# Reading an antibody interface on the RUN domain of sorting nexin-29

The target is the RUN domain of human sorting nexin-29, and the binder is an antibody Fv.

Target sequence: SDSDSRVTCLCAQFEAVLQHGLKRSRGLALTAAAIKQAAGFASKTETEPVFWYYVKEVLNKHELQRFYSLRHIASDVGRGRAWLRCALNEHSLERYLHMLLADRCRLSTFYEDWSFVMDEERSSMLPTMAAGLNSILFAINIDNK

Starting design: VH: QVQLQESGPGLVKPSETLSLTCTVSGFSDSGYAWHWVRQAPGKGLEWLGVIIDTIIPVYNTPFTSRLTISVDTSKNQFSLKLSSVTAADTAVYYCARSRRSQMTHWGQGTLVTVSS VL: EIVLTQSPDFQSVTPKEKVTITCRASQSIAKFLHWYQQKPDQSPKLLIKHASKLLSGIPSRFSGSGSGTDFTLTINSLEAEDAATYYCQQYASWPRTFGQGTKLEIK

A model of the two together, with the target as the first chain:
Amino acid sequence: SDSDSRVTCLCAQFEAVLQHGLKRSRGLALTAAAIKQAAGFASKTETEPVFWYYVKEVLNKHELQRFYSLRHIASDVGRGRAWLRCALNEHSLERYLHMLLADRCRLSTFYEDWSFVMDEERSSMLPTMAAGLNSILFAINIDNK
Amino acid sequence: QVQLQESGPGLVKPSETLSLTCTVSGFSDSGYAWHWVRQAPGKGLEWLGVIIDTIIPVYNTPFTSRLTISVDTSKNQFSLKLSSVTAADTAVYYCARSRRSQMTHWGQGTLVTVSS
Amino acid sequence: EIVLTQSPDFQSVTPKEKVTITCRASQSIAKFLHWYQQKPDQSPKLLIKHASKLLSGIPSRFSGSGSGTDFTLTINSLEAEDAATYYCQQYASWPRTFGQGTKLEIK
């Protein structure tokens, strides 16, 4: 339906912002194993960063357990998407965005300096945009492939 | 190219509201943050607050109950109101613009004296 | 709130000497620290960003270093026009805070 398409687009836009400028590796020079992988063969290891890696830093144990116990979600990409949908359903996205954006030192360990989230004059609007969504009742299935 | 200029009364009585305006040539209502910083005579710089992207104010802790920063985009201005002033509020007040957290553009400053 | 403590508060210096000013943060701020220069009766001027990066037009005799809690501004071969007050400022978190300042005068 039109509302389902709008929800999918909204989630994709927030995901794109949170993915932008994520560091692929926190120091390829840090391990000899990483150098051998780059020199030799296509790696099977997870080399693409996902925004879940940062989101989980602001979640408590109970929240983390919630997302790792989802039956139909097996990937960290999926957990990030589940978190985002849950935050929309529960009207908590504004609060989480405030937490995610509050600590520049923590942000800089996960994001490049040129990332959207590190650009505080622009990214500070994200919690405000999320607050504007609080009048919408979302009922999105979060444990779905 | 961007120039900032503070204006307002140079003398304010105790207990009243200090009101200043910063007029900006080349004003933009997106992508910048607009700060107020003050400096008491012979003292260091004190950051008062900011309004980010013309919408989101952030105030230094001692000023949260007394300080308001606002924007009038139609006049290319942002303003400071500091209520219930005392002699301790006597200072040179600067406005500044930041991008990527860098305050690179400053006004010349205006002295405000709080005195009976 | 992050407190920045500069040292020294005041220094009388001779031209051509090397000058070192320090700034210590009350908690780690990574490299999220700027240095400003303020000459008498002038507005502050951003001199060094992100602990060590000189802004365009700033003489190469200025340099910055440090990370975490301890930061240094260095002026190699001081010039007379460098007589000013220097401030560090953190941008790791809100509210922004300045150090108390270091005043340099020429002997």
């Amino acid at each position: 339906s039109d509302s389902d398409s709008r929800v999918t687009c909204l989630c994709a836009q927030f995901e794109a912002v949170l993915q932008h400028g994520l560091k692929r590796s926190r120091g390829l020079a840090l391990t000899a194993a990483a150098i051998k992988q780059a020199a030799g063969f296509a790696s099977k290891t997870e080399t693409e960063p996902v925004f879940w890696y940062y989101v989980k830093e602001v979640l408590n144990k109970h929240e983390l357990q919630r997302f790792y116990s989802l039956r139909h979600i097996a990937s960290d990409v999926g957990r990030g998407r589940a978190w985002l949908r849950c935050a929309l359903n529960e009207h908590s996205l504004e609060r989480y965005l405030h937490m995610l954006l509050a600590d520049r030192c923590r942000l800089s360990t996960f994001y490049e300096d040129w990332s959207f989230v590190m650009d505080e004059e622009r990214s500070s609007m994200l919690p405000t945009m999320a607050a504007g969504l609080n009048s919408i009742l979302f009922a999105i299935n979060i444990d779905n492939k | 190219q961007v120039q900032l200029q503070e204006s307002g009364p140079g003398l304010v009585k105790p207990s009243e509201t200090l009101s200043l305006t910063c007029t900006v040539s080349g004003f933009s209502d997106s992508g910048y943050a607009w700060h107020w910083v003050r400096q008491a005579p012979g003292k260091g710089l004190e950051w008062l607050g900011v309004i980010i992207d013309t919408i989101i104010p952030v105030y230094n802790t001692p000023f949260t109950s007394r300080l308001t920063i606002s924007v009038d985009t139609s006049k290319n201005q942002f303003s400071l109101k500091l209520s219930s002033v005392t002699a301790a509020d006597t200072a040179v007040y600067y406005c500044a613009r930041s991008r990527r957290s860098q305050m690179t553009h400053w006004g010349q400053g205006t002295l405000v004296t709080v005195s009976s | 709130e992050i407190v920045l403590t500069q040292s020294p508060d005041f220094q009388s210096v001779t031209p051509k000497e090397k000058v070192t000013i320090t700034c210590r943060a009350s908690q780690s701020i990574a490299k999220f620290l700027h240095w400003y220069q303020q000459k008498p009766d002038q507005s502050p001027k951003l001199l060094i960003k992100h602990a060590s990066k000189l802004l365009s037009g700033i003489p190469s005799r200025f340099s910055g270093s440090g990370s975490g809690t301890d930061f240094t501004l260095t002026i190699n071969s001081l010039e007379a026009e460098d007589a000013a007050t220097y401030y560090c400022q953190q941008y790791a978190s809100w509210p922004r805070t300045f150090g108390q300042g270091t005043k340099l005068e020429i002997k």

The site is mostly helical. One stretch carries R104, C105 and S108, another carries M118, E120, E121, S124, M125 and T128, and loop residues D113 and D119 add negative charge. Binder residues are marked VH or VL, and unmarked residues are the target's. Numbering is sequential along each chain rather than by an antibody scheme.

All structures and shifts in binding here are computed, and none has been checked by measurement. Each variant is compared with the parent sequence, meaning the best design so far.

## 1. VH I56->M

Q: What happens to affinity when VH I56->M is introduced into CDR-H2?

A: Predicted affinity holds steady. Isoleucine rests against S124 and M125, while methionine lies against M125 and T128. Nearby hydrogen bonds are both gained and lost. One hydrophobic side chain seems to stand in for another, and the parent sequence stays.

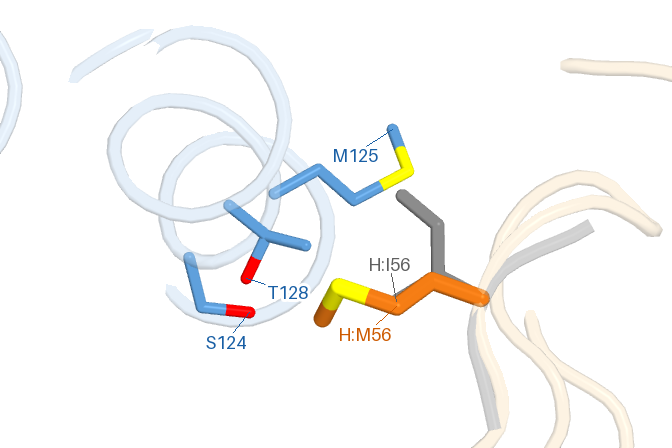
VH I56->M near S124, M125 and T128, with the old binder overlaid on the new pose, the old side chain gray, the new one orange and target residues blue. Throughout, dashed lines are the polar contacts of just the one model drawn; the text counts only contacts that most of the models share.

## 2. VH D53->N

Q: How do you expect VH D53->N, in CDR-H2, to affect complex formation?

A: Complex formation is predicted to be favoured. Both side chains lean on M125, so the contacts do not explain the gain. Asparagine has nearly the shape of aspartate without its charge, which may ease repulsion from the acidic run of D119, E120 and E121. The change is carried forward.

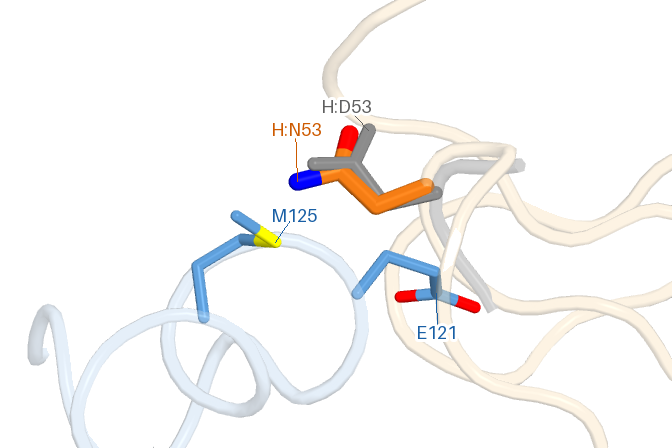
VH D53->N, with target E121 and M125.

## 3. VL I29->Y/F32->Y

Q: Would the CDR-L1 variant VL I29->Y/F32->Y outcompete the parent sequence?

A: No, it is predicted to lose by a wide margin. VL F32 nestles among R104, C105, S108 and M118. Tyrosine there adds a hydrogen bond to S108 but loses C105, and VL Y29 gives up isoleucine's faint touch on C105. VL Y91 also stops packing against R104, while D113 trades its bond with VH R100 for one with VL H50. The added bulk may unsettle a snug fit, but we cannot divide the blame between the changes. Both are dropped.

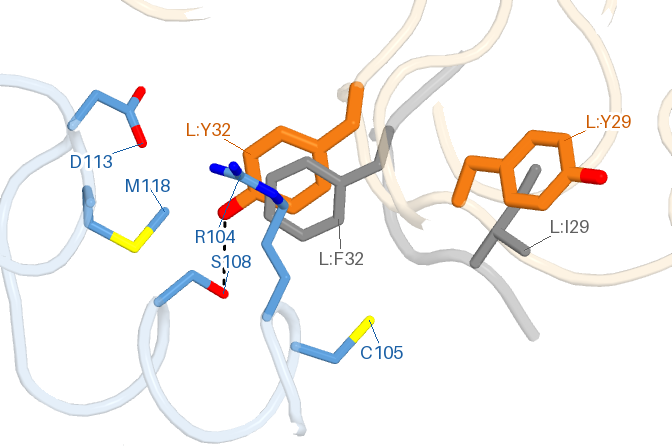
VL I29->Y/F32->Y, with target R104, C105, S108, D113 and M118.

## 4. VH Q102->R

Q: Can you tell me whether VH Q102->R, in CDR-H3, binds less or more avidly than the parent sequence?

A: About equally avidly, as modelled. Neither glutamine nor arginine keeps a lasting contact with the target, so the added charge apparently finds no partner. The parent sequence stands.

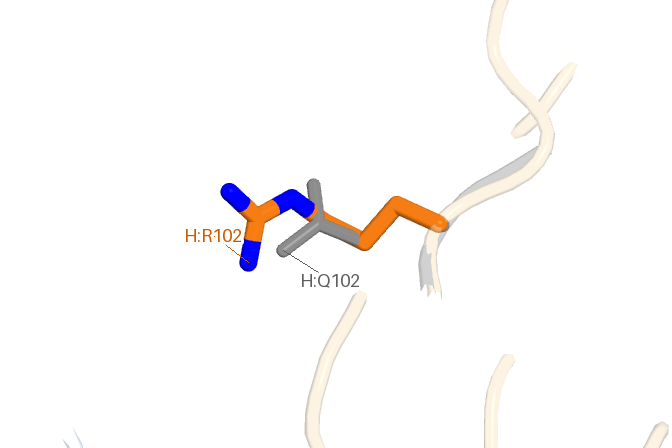
VH Q102->R, with no target residue near enough to draw.

## 5. VH R99->Y

Q: Give me a call on VH R99->Y in CDR-H3: keep, cut, or indifferent?

A: Indifferent; predicted binding is flat. The arginine sits near another positive charge, R122, whereas tyrosine only grazes E121 and R122. Any relief from repulsion may be offset by the loss of hydrogen bonds from VH S101 to E120 and from the VL Y91 backbone to R104. The arginine stays.

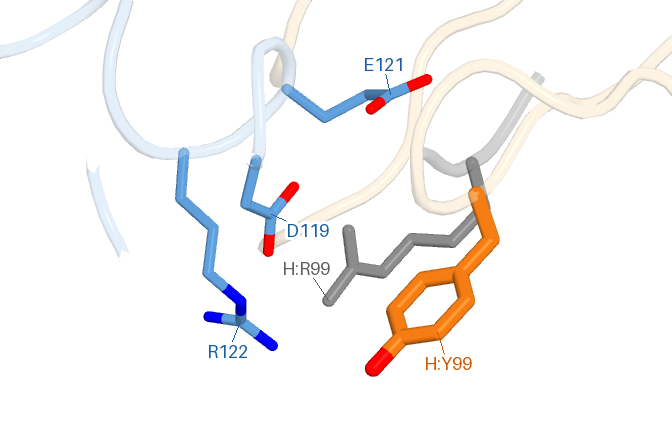
VH R99->Y beside target D119, E121 and R122.

## 6. VH R100->S

Q: Is the CDR-H3 variant VH R100->S likely to gain or lose affinity?

A: It is predicted to lose affinity. Arginine forms a salt bridge with D119, lies against W114 and D119, and hydrogen-bonds to the backbone of D113 and W114. Serine retains only the bond from its own backbone to E121. It presumably lacks the reach and charge this acidic loop calls for, and the change is dropped.

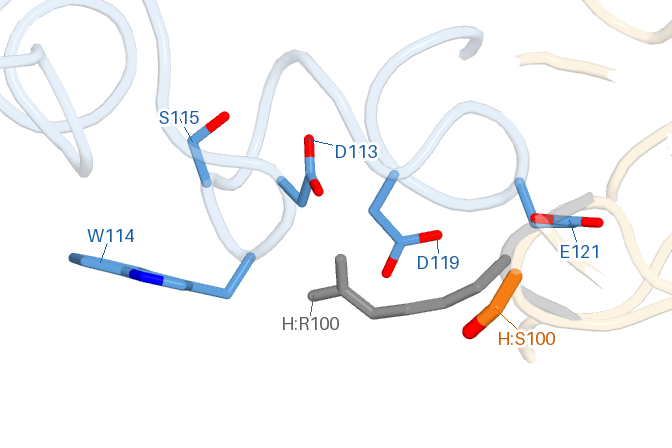
VH R100->S, with target D113, W114, S115, D119 and E121.

## 7. VH I56->M/VL S93->Q

Q: What happens to affinity when VH I56->M/VL S93->Q alters CDR-H2 and CDR-L3 together?

A: Computed affinity rises. Methionine keeps S124 but lets go of M125, and glutamine brushes A102, where serine had no stable contact. Elsewhere, VH I52 gains contact with S124, VH I55 reaches T128, and VH R99 forms a salt bridge with E121, although contacts with W114 and E120 are lost.

The benefit may come through these neighbours. VH I56->M alone is neutral in the starting design, but VL S93->Q has no separate test, so neither earns sole credit. Both are carried forward.

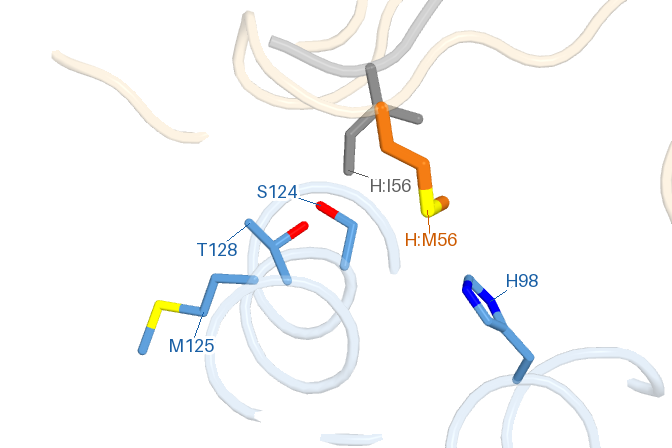
VH I56->M, with target H98, S124, M125 and T128.

## 8. VL I29->K/R96->H

Q: What do you predict for complex formation with VL I29->K/R96->H, in CDR-L1 and CDR-L3?

A: It is predicted to be essentially unaffected. Lysine skims C105 much as isoleucine does. Histidine gives up the salt bridge from VL R96 to E120, but also removes a positive charge close to R104. Attraction and repulsion may roughly cancel, though the paired changes leave that uncertain. Neither is kept.

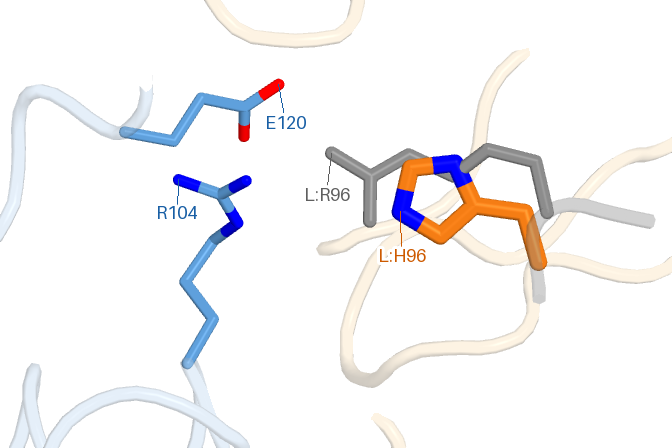
VL R96->H beside target R104 and E120.

## 9. VL F32->D

Q: Would VL F32->D, in CDR-L1, outcompete the parent sequence?

A: No, it is expected to lose heavily. Phenylalanine spreads its ring across R104, C105, S108 and M118. With aspartate, the binder cannot be placed reliably, so there are no new contacts to read. A short, charged group is probably a poor substitute for that broad nonpolar surface, even with R104 nearby. Phenylalanine stays.

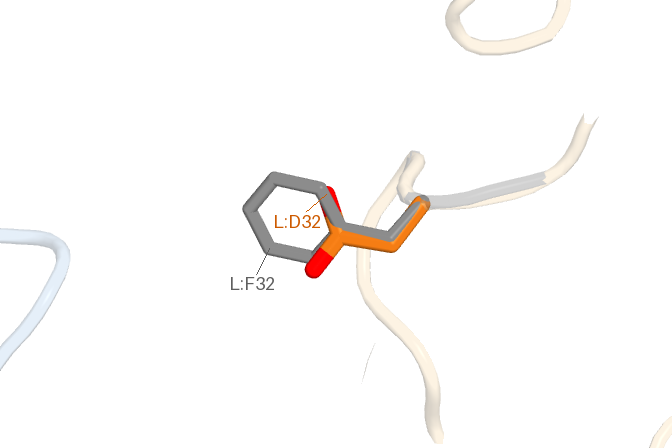
VL F32->D, with the old binder overlaid on the new pose and no target residue near enough to draw.

## 10. VH A33->S

Q: May I ask whether VH A33->S, in CDR-H1, binds less or more avidly than the parent sequence?

A: More avidly, by prediction. Alanine hardly reaches E121, while serine's hydroxyl hydrogen-bonds to it, and VH N53 now packs there too. E121 loses bonds from VH S98 and the VH S101 backbone, so the gain suggests that a well-placed donor can matter more than the number of bonds. The change is carried forward.

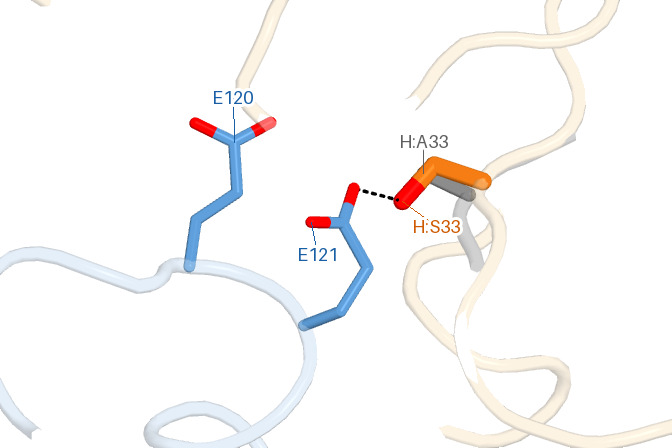
VH A33->S, with target E120 and E121.

## 11. VH M56->R

Q: Your call on VH M56->R in CDR-H2: keep, cut, or indifferent?

A: Cut; predicted binding worsens slightly. Methionine sits against S124, but arginine makes only glancing contact with H98 and S124. Packing is also lost between VH I55 and M125 and between VH R100 and D119. A long, charged side chain may mildly disturb this part of the interface.

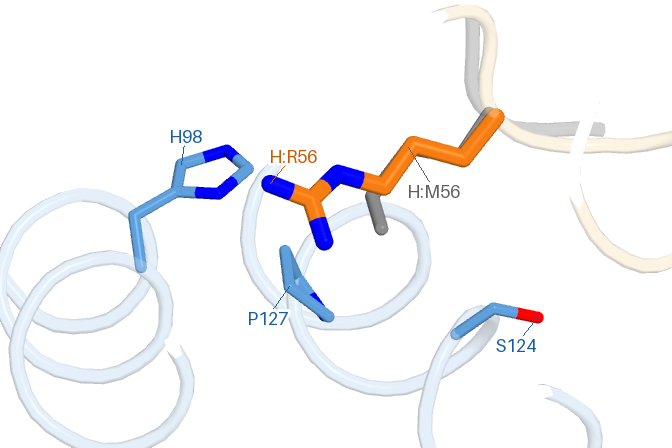
VH M56->R near target H98, S124 and P127.

## 12. VH M56->A

Q: Is VH M56->A likely to gain or lose affinity?

A: Likely neither; modelled affinity holds. Alanine keeps only a light touch on S124, and the other contacts remain. Methionine's packing there apparently contributes little. The parent sequence is unchanged.

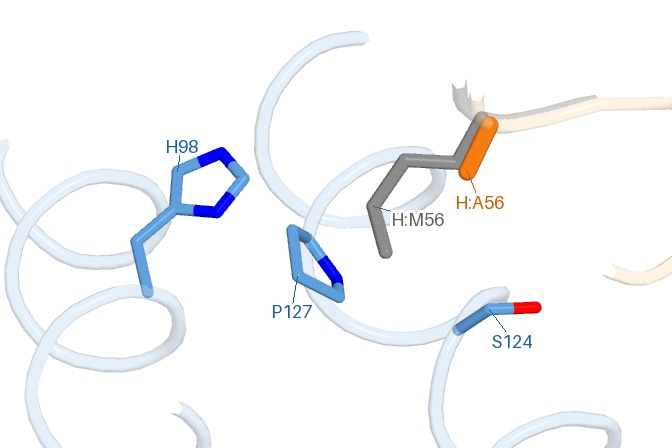
VH M56->A near target H98, S124 and P127.

## 13. VH M56->L

Q: What happens to affinity with VH M56->L?

A: It is expected to hold steady. Leucine keeps S124 and adds H98. VH I55 gains S124 and the VH S101 backbone bonds to E120, while VH R100 loses its packing against D119. Extra contacts need not make a better design, and methionine stays.

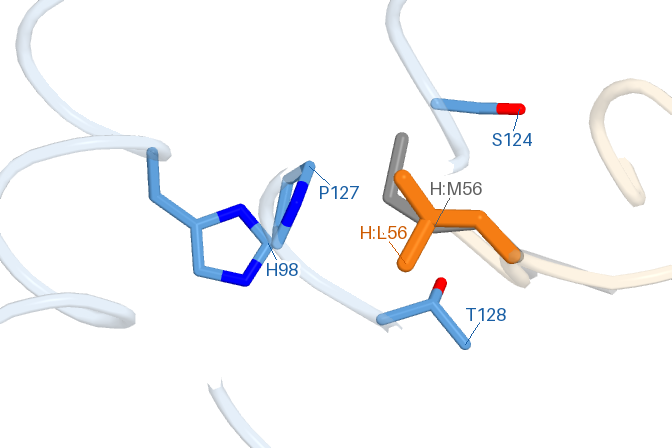
VH M56->L near target H98, S124, P127 and T128.

## 14. VL A92->L

Q: How would VL A92->L, in CDR-L3, affect complex formation?

A: Complex formation is predicted to be strongly disfavoured. Alanine makes a backbone-to-backbone hydrogen bond with R104. Leucine loses it and merely brushes R104 and C105. VH I52 and VH N53 also lose contacts with S124 and E121 respectively, although VH R100 gains bonds to W114 and S115. The larger side chain plausibly holds the backbones apart and shifts the binder. The change is dropped.

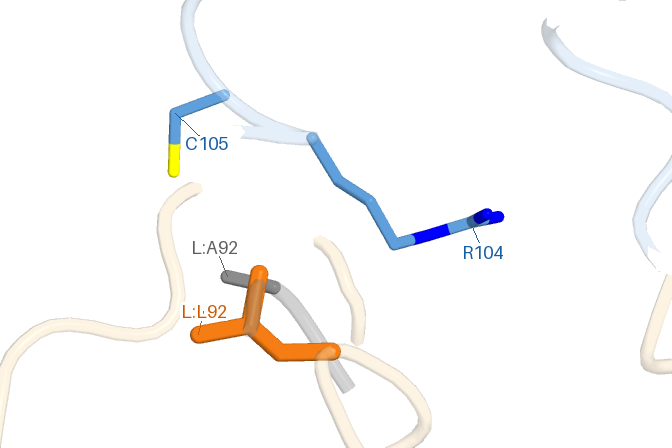
VL A92->L beside target R104 and C105.

## What the predictions favour

The best design carries VH A33->S/D53->N/I56->M and VL S93->Q. It is predicted to bind far better than the start, with a confidently modelled interface.

Final design: VH: QVQLQESGPGLVKPSETLSLTCTVSGFSDSGYSWHWVRQAPGKGLEWLGVIINTIMPVYNTPFTSRLTISVDTSKNQFSLKLSSVTAADTAVYYCARSRRSQMTHWGQGTLVTVSS VL: EIVLTQSPDFQSVTPKEKVTITCRASQSIAKFLHWYQQKPDQSPKLLIKHASKLLSGIPSRFSGSGSGTDFTLTINSLEAEDAATYYCQQYAQWPRTFGQGTKLEIK

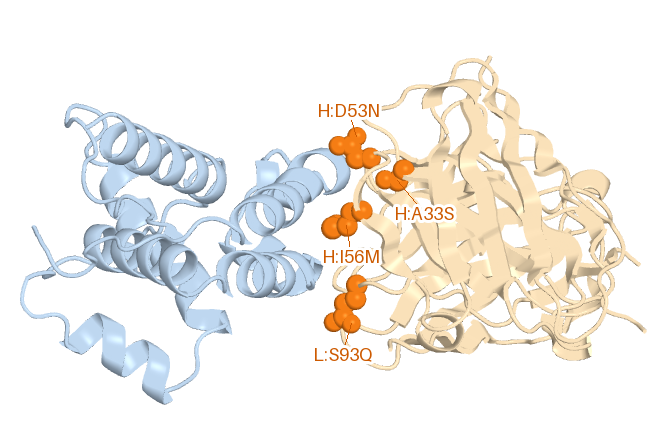
The whole final complex, with the target pale blue, the binder pale orange and side chains that differ from the start as orange spheres.

Against the target's acidic stretch, the predictions favour hydrogen-bond donors and well-placed positive charge. VH R100 reaches D119 and the D113 backbone, VH S33 and a neutral VH N53 engage E121, and VH S101 links R104 and E120. Beside them, hydrophobic VH I52 and VH I55 cover S124, M125 and T128.

Around R104, they favour a close fit, with phenylalanine at VL 32, a small residue at VL 92, and backbone hydrogen bonds from VL Y91 and VL A92. There is more freedom at VH 56, where isoleucine, methionine, leucine and alanine all serve, and VH 99 and VH 102 tolerate the replacements tried.

The predictions argue against aspartate at VH 53 or VL 32, shortening VH R100, bulk at VL 92, paired tyrosines at VL 29 and VL 32, and, more mildly, arginine at VH 56.